Scientist: How does a nanobody grip a largely helical surface where greasy side chains lie among lysines and arginines? It has to cover the nonpolar patches without stranding charges away from water. That is the problem on 30S ribosomal protein S23.

The target sequence is: MRRKHHDLRLWQESMILVREIYEATEKFPRDEVYSLTNQMRRAAISVPSNIAEGAGRMGPKEFLQFLSIARGSLSELDTQIILAKDLGYLNDTRNIQNRIERIFSLFGGLMNSLKGKVAN

The starting nanobody is: ELQLVESGGGLVQAGGSLTVSCAASGDISSAFSLGWSRQAPGKERELVAEIHWFGLINYADTVKGRFTISRDNAKNTLYLQMNSLKPEDTAMYYCAATEFSEEDRLESHWGQGTQVTVSG

Folding the sequences together gives this model.
Amino acid sequence: MRRKHHDLRLWQESMILVREIYEATEKFPRDEVYSLTNQMRRAAISVPSNIAEGAGRMGPKEFLQFLSIARGSLSELDTQIILAKDLGYLNDTRNIQNRIERIFSLFGGLMNSLKGKVAN
Amino acid sequence: ELQLVESGGGLVQAGGSLTVSCAASGDISSAFSLGWSRQAPGKERELVAEIHWFGLINYADTVKGRFTISRDNAKNTLYLQMNSLKPEDTAMYYCAATEFSEEDRLESHWGQGTQVTVSG
Repeated sequence: MRRKHHDLRLWQESMILVREIYEATEKFPRDEVYSLTNQMRRAAISVPSNIAEGAGRMGPKEFLQFLSIARGSLSELDTQIILAKDLGYLNDTRNIQNRIERIFSLFGGLMNSLKGKVAN
Repeated sequence: ELQLVESGGGLVQAGGSLTVSCAASGDISSAFSLGWSRQAPGKERELVAEIHWFGLINYADTVKGRFTISRDNAKNTLYLQMNSLKPEDTAMYYCAATEFSEEDRLESHWGQGTQVTVSG
């Protein structure tokens, strides 16, 4: 039986982002293994992890709280992508940045829909 | 697209019992919420009972202790058992399902309703 959050486009897109971040950071300098590489991978993993945790909680208010945490991790990762490009570790970030933009849009839609349910 | 068809309505004496059913065209286990609303002549539609995917079940105060909502996921069917019926329970009863769209927005789908008439 599939878990309920597996049907969310938000979760699906964030899982793809994790894979893309692992691929993108694979060629980073070894000096970054315990620094930028680790931080980017942790931020990426946190996005779908917090979506999943929120979906397993007992109400839409708790779901919103975890979605907010997940969105914050996405914001952190977005900054780290820009930093990695500035440091010369990444050249073409268009695909990853487009995915991040899409995920931000999905956060907005889902969270607004849930706020309508909580307010009533 | 999930389609909903209500059945089981009819005429019943005050103090009696009735079960209305809602057959869904597809899997209801993934729905964000499943519920019953009713509309009496000249009144606004009001929520009667609702099951959320979080496991929370809500009842309107006017029906608590008398009505029980349940579902059978294997049959894709939602039920409303109505006991101790009163003339003021006379209404068109509508089944509703809320599910996530392609962009994770919450969208509600309604059946055409089944009439319940309680004679005193």

Colleague: Nothing here is measured; all structures and effects on binding are computed predictions. Numbering runs sequentially along each chain, not by an antibody scheme. Each candidate is compared with the parent sequence, the best design so far.

Scientist: Would you expect the binder swaps Phe54→Thr/Thr98→Trp/Leu106→Asp to loosen its hold?

Colleague: Yes, the predicted hold loosens. In the parent sequence, CDR2's Phe54 rests against target Met58, Gly59, Pro60 and Phe63. In CDR3, Leu106 meets target Ser113 and Lys117, while Thr98 grazes that lysine. The candidate cannot be placed reliably, so lost nonpolar contact is only a plausible cause.

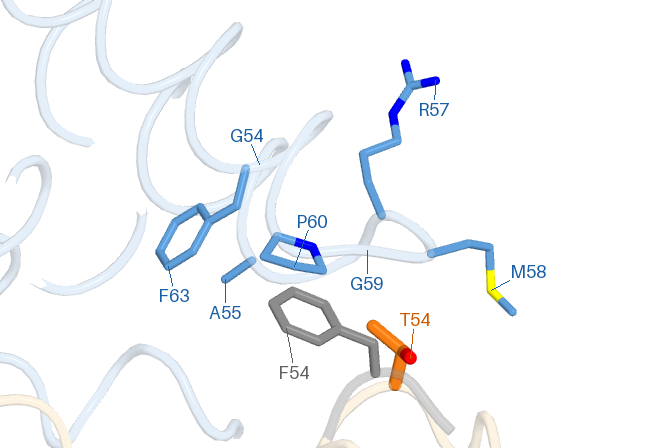
Phe54→Thr overlaid on the parent sequence's pose near target Met58, Pro60 and Phe63, with the old side chain gray, the new orange and target residues blue. Here and below, any dashes link polar atoms that lie close in one sampled model; some don't hold up in repeat predictions, and the text doesn't count them.

Scientist: How is the thermodynamic favourability of binding affected by Ser33→Glu/Leu106→Ile?

Colleague: It is predicted to go down. CDR1's Ser33 only brushes target Lys117. Isoleucine branches closer to the backbone than leucine and may fit poorly, but the new geometry is uncertain and either swap could be responsible.

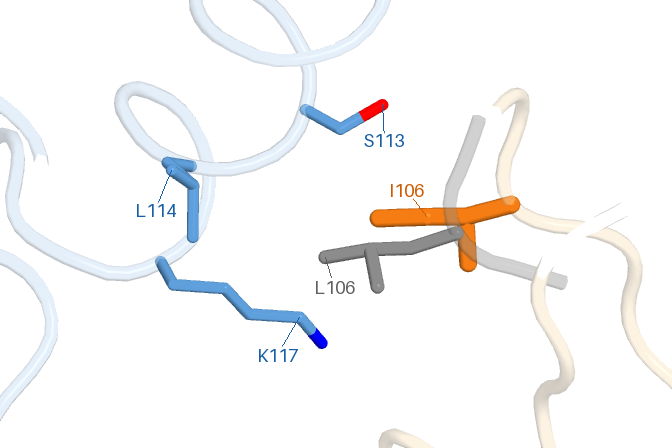
Leu106→Ile beside target Ser113, Leu114 and Lys117.

Scientist: Explain how Arg105→Gly/Ser108→Asp changes binding.

Colleague: It erodes predicted binding. Arg105 skims target Ser113 and Ser108 has no lasting contact, which explains little. Glycine might make CDR3 too flexible, though there is no dependable structure to check.

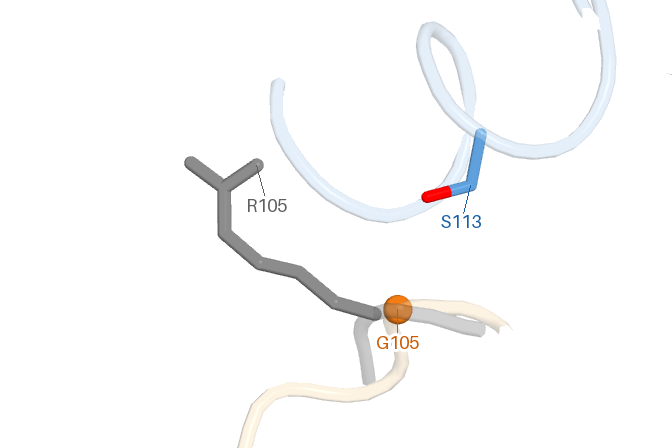
Arg105→Gly near target Ser113.

Scientist: Is binding worse or better with Glu102→Gln?

Colleague: Neither; it is predicted to be about the same. This CDR3 glutamate hardly reaches target Arg9, so its charge may matter little. The glutamine's placement is uncertain, and the parent sequence stays.

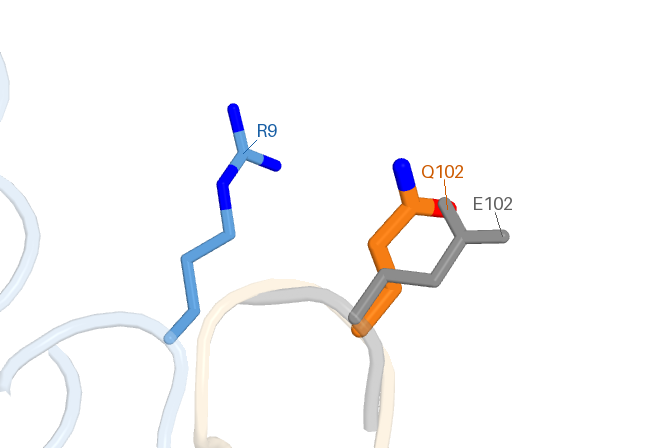
Glu102→Gln near target Arg9.

Scientist: Could Ser30→Asn weaken the interaction?

Colleague: Unlikely; it is predicted to strengthen it. In CDR1, Ser30 only grazes target Asp7. The longer asparagine hydrogen-bonds to Asp7 and to the backbone of target Lys4, and lies against that lysine. Its amide's reach probably explains the gain, and Asn30 joins the parent sequence.

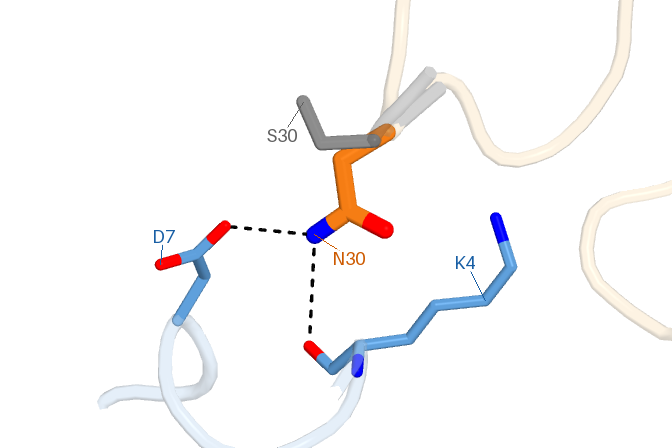
Ser30→Asn with target Lys4 and Asp7.

Scientist: Judge the Phe32→Asp/Phe54→Arg candidate: does binding drop?

Colleague: Yes, predicted binding drops sharply. CDR1's Phe32 lies against target Leu114 and Lys117, and Phe54 covers the target's Met58 patch. No reliable arrangement emerges, but replacing both rings with charges probably sacrifices nonpolar burial.

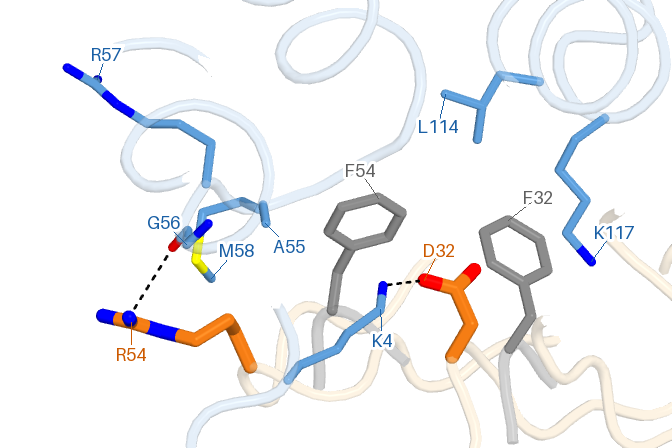
Phe32→Asp/Phe54→Arg with target Arg57, Met58, Leu114 and Lys117.

Scientist: Would you expect Asp104→Gly to loosen the hold?

Colleague: Yes, the modelled hold loosens greatly. In CDR3, Asp104 hydrogen-bonds to the backbone of target Arg9 and Leu10 and nestles against Leu8, Arg9 and Leu110. Glycine has no side chain to do this, and in this sequence nothing appears to compensate, though its pose is unresolved.

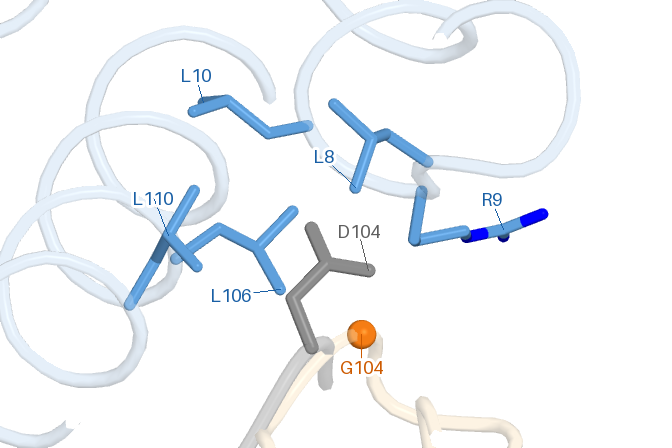
Asp104→Gly with target Leu8, Arg9, Leu10 and Leu110.

Scientist: How does Leu56→Ser/Ser108→Asp affect the favourability of binding?

Colleague: It goes up greatly in the prediction. Asp108 forms a salt bridge with target Lys117, which serine only brushed. CDR2's position 56 gives up its contact with target Met58, while binder Trp53 gains one with target Leu8. The charge pairing is an attractive explanation, but neither swap is isolated, and Asp108 brought no net gain alongside Gly105. Both swaps carry forward.

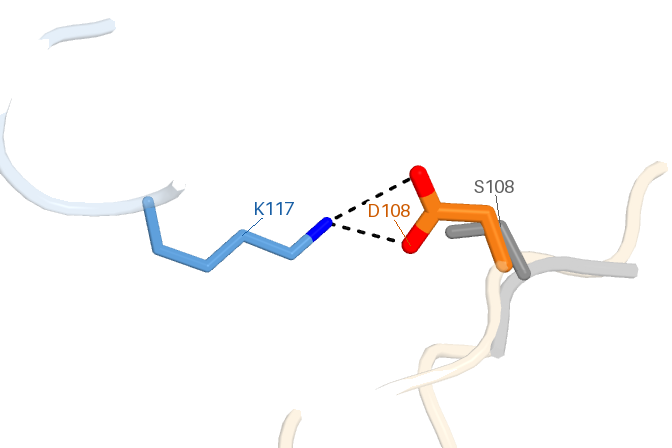
Ser108→Asp with target Lys117.

Scientist: Briefly, how does Glu102→Asp/Arg105→Gly change binding?

Colleague: It erodes computed binding. Position 102 skims target Arg9 either way. Arg105 now rests on target Gly109, whereas glycine only grazes Gly109 and Ser113. Lost packing or a looser loop may contribute.

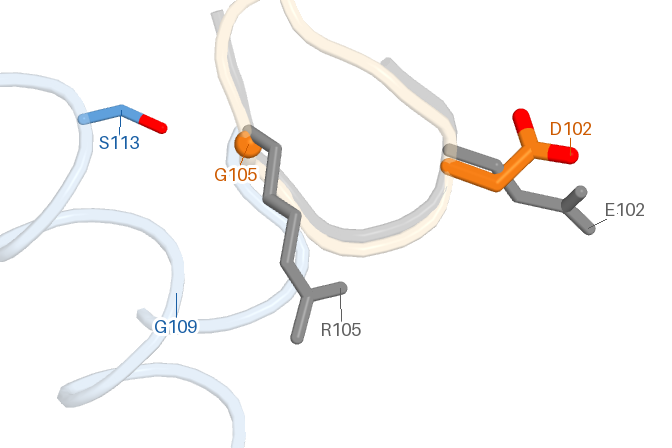
Glu102→Asp/Arg105→Gly with target Gly109 and Ser113.

Scientist: Is binding worse or better with His52→Ser/Glu99→Leu/Asp104→Gly?

Colleague: Better, the model predicts, and all three enter the parent sequence. The aspartate's contacts give way to a hydrogen bond between the backbones of Gly104 and target Leu110, and binder Leu106 now also meets Leu110. Positions 52 and 99 make no persistent target contact before or after. Since Gly104 alone fared so badly, these swaps, or those retained at 56 and 108, may let the loop settle differently.

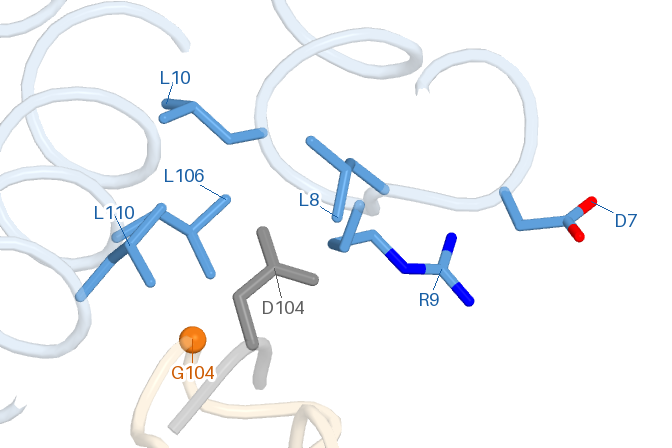
Asp104→Gly among target Leu8, Arg9, Leu10 and Leu110.

Scientist: Could Glu103→Arg weaken the interaction?

Colleague: Yes, it is expected to weaken it. Either side chain at this CDR3 position only brushes target Ser105, Leu106 and Gly109, so the contacts do not explain the loss.

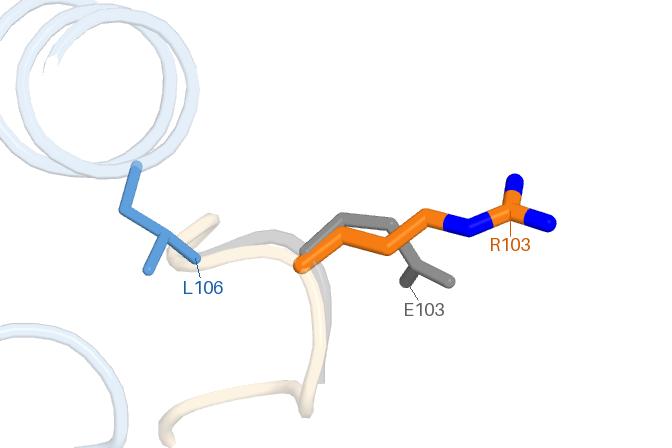
Glu103→Arg near target Leu106.

Scientist: Judge Phe32→His/Trp53→Tyr/Phe100→His: does binding drop?

Colleague: Yes, it drops steeply in the model. Phe32 covers target Leu114, and CDR3's Phe100 covers target Leu8 and Leu110. CDR2's Trp53 spans target Lys4, Leu8, Ala55 and Phe63. Smaller or more polar rings probably suit these surfaces less well, but there is no trustworthy pose, and the swaps cannot be separated.

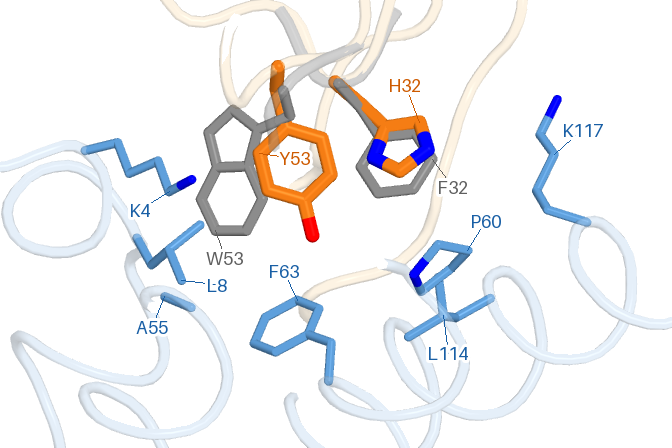
Phe32→His/Trp53→Tyr overlaid on the parent sequence's pose, with target Lys4, Leu8, Phe63 and Leu114.

Scientist: Would you expect Arg105→Ser to loosen the hold?

Colleague: No, the predicted hold is essentially unchanged. Serine sits against target Gly109 as arginine does, suggesting that neither length nor positive charge is needed. The parent sequence keeps arginine.

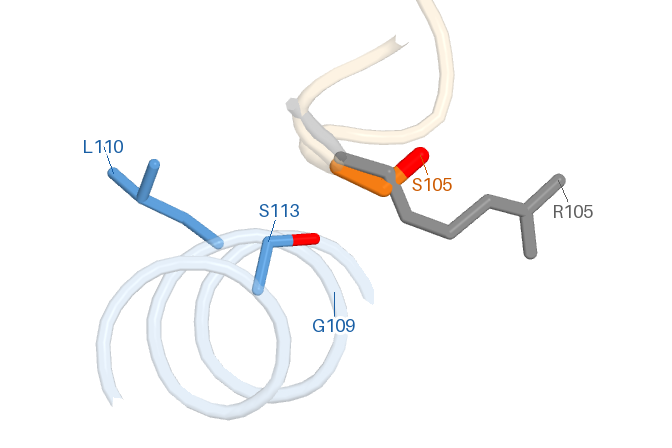
Arg105→Ser with target Gly109, Leu110 and Ser113.

Scientist: How is the favourability of binding affected by Phe54→Glu/Arg105→Gly/Leu106→Ile?

Colleague: It is computed to go far down. Glu54 retains only Met58 of the ring's target partners, Gly105 makes only glancing contact, and Ile106 trades target Leu110 and Leu114 for Lys117. Target Lys4 also loses its hydrogen bond to binder Trp53's backbone, gains one to Ser29's, and lies near the like charge of binder Arg71. Reduced nonpolar packing probably contributes, though no single swap can be blamed.

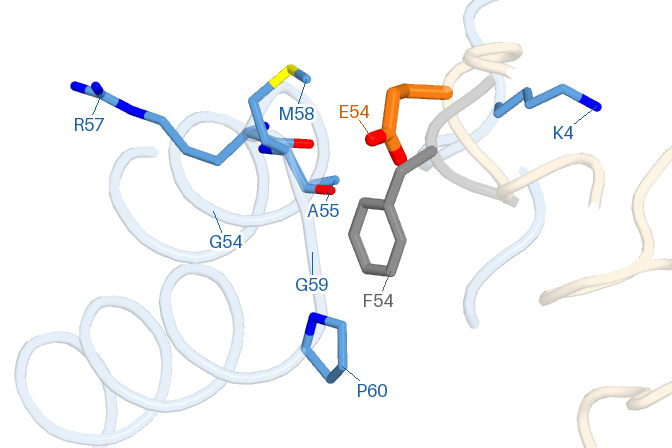
Phe54→Glu with target Lys4, Met58, Gly59 and Pro60.

Scientist: What does Asn30→Ser/Asp108→Ser do to binding?

Colleague: It erodes modelled binding. Ser30 still hydrogen-bonds to target Asp7 but loses Lys4, and Ser108 cannot keep the salt bridge to target Lys117. That supports the value of these polar contacts without separating their contributions.

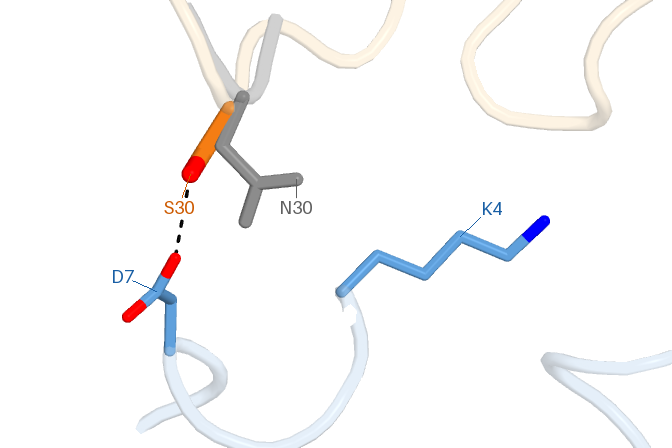
Asn30→Ser with target Lys4 and Asp7.

Scientist: Is binding worse or better with Leu106→Tyr?

Colleague: Far worse, by prediction. Binder Leu106 fits against target Leu110, Ser113 and Leu114, with its backbone hydrogen-bonded to Ser113. Tyrosine may be too bulky to lie so close to the helix, although its position is unresolved.

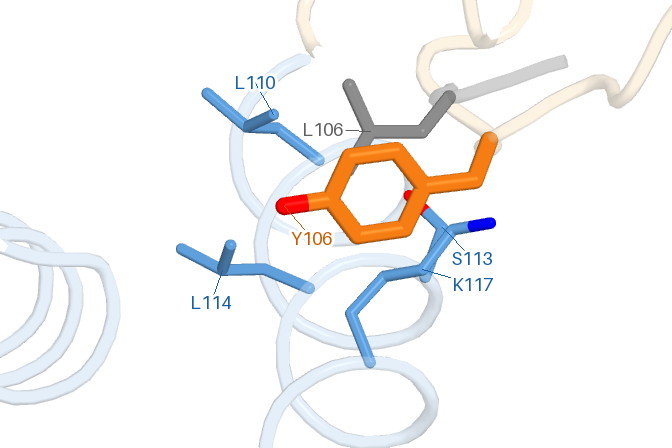
Leu106→Tyr overlaid on the parent sequence's pose, with target Leu110, Ser113 and Leu114.

Scientist: Could Phe54→Tyr weaken the interaction?

Colleague: Yes, it is predicted to weaken it severely. Tyrosine keeps target Met58, Gly59 and Pro60 but loses Phe63. The added hydroxyl may be hard to accommodate, shifting the ring away from its aromatic partner.

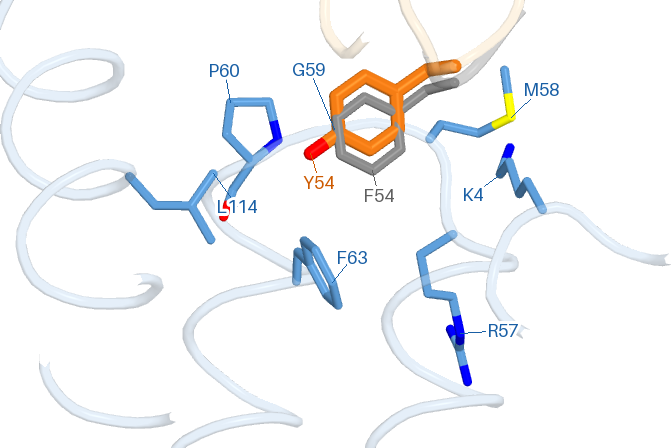
Phe54→Tyr with target Met58, Gly59, Pro60 and Phe63.

Scientist: Which design comes out best overall?

Colleague: The one carrying Ser30→Asn/His52→Ser/Leu56→Ser/Glu99→Leu/Asp104→Gly/Ser108→Asp. It is predicted to bind far better than the start, and its interface is modelled with confidence.

Its sequence is: ELQLVESGGGLVQAGGSLTVSCAASGDISNAFSLGWSRQAPGKERELVAEISWFGSINYADTVKGRFTISRDNAKNTLYLQMNSLKPEDTAMYYCAATLFSEEGRLEDHWGQGTQVTVSG

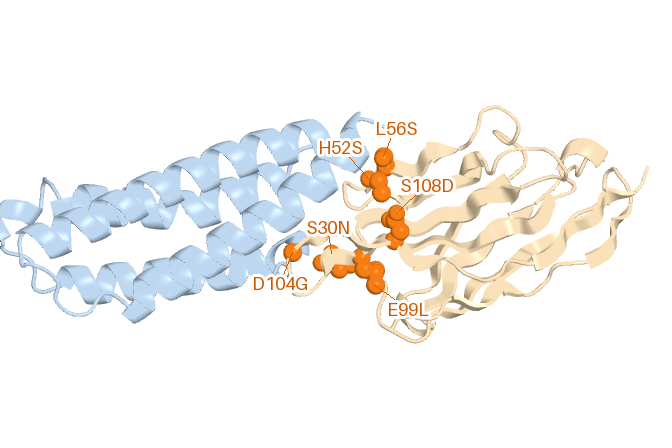
The whole final complex, with the target pale blue, the binder pale orange and side chains that differ from the start as orange spheres.

Scientist: So what does this target want from a binder?

Colleague: The predictions favour nonpolar packing supported by well-placed polar contacts. Binder Phe54 covers target Met58 to Pro60 and Phe63, while Trp53 spans target Lys4, Leu8, Ala55 and Phe63. Binder Phe32, Phe100 and Leu106 between them cover target Leu8, Leu110 and Leu114. The evidence is most direct for phenylalanine at 54 and leucine at 106, since the other rings change only in combination.

Among polar groups, they favour an amide at binder position 30 to reach target Lys4 and Asp7, and probably a carboxylate at 108 facing target Lys117. Binder position 104 depends on context: aspartate bonds to the target backbone through its side chain, while glycine succeeds only amid other swaps. Position 105 accepts arginine or serine.

They disfavour tyrosine at 54 or 106 and arginine at 103. Combinations that put glycine at 105, isoleucine at 106, or polar or charged groups in place of the contacting rings also lower predicted binding. On this surface, even one added hydroxyl can be costly.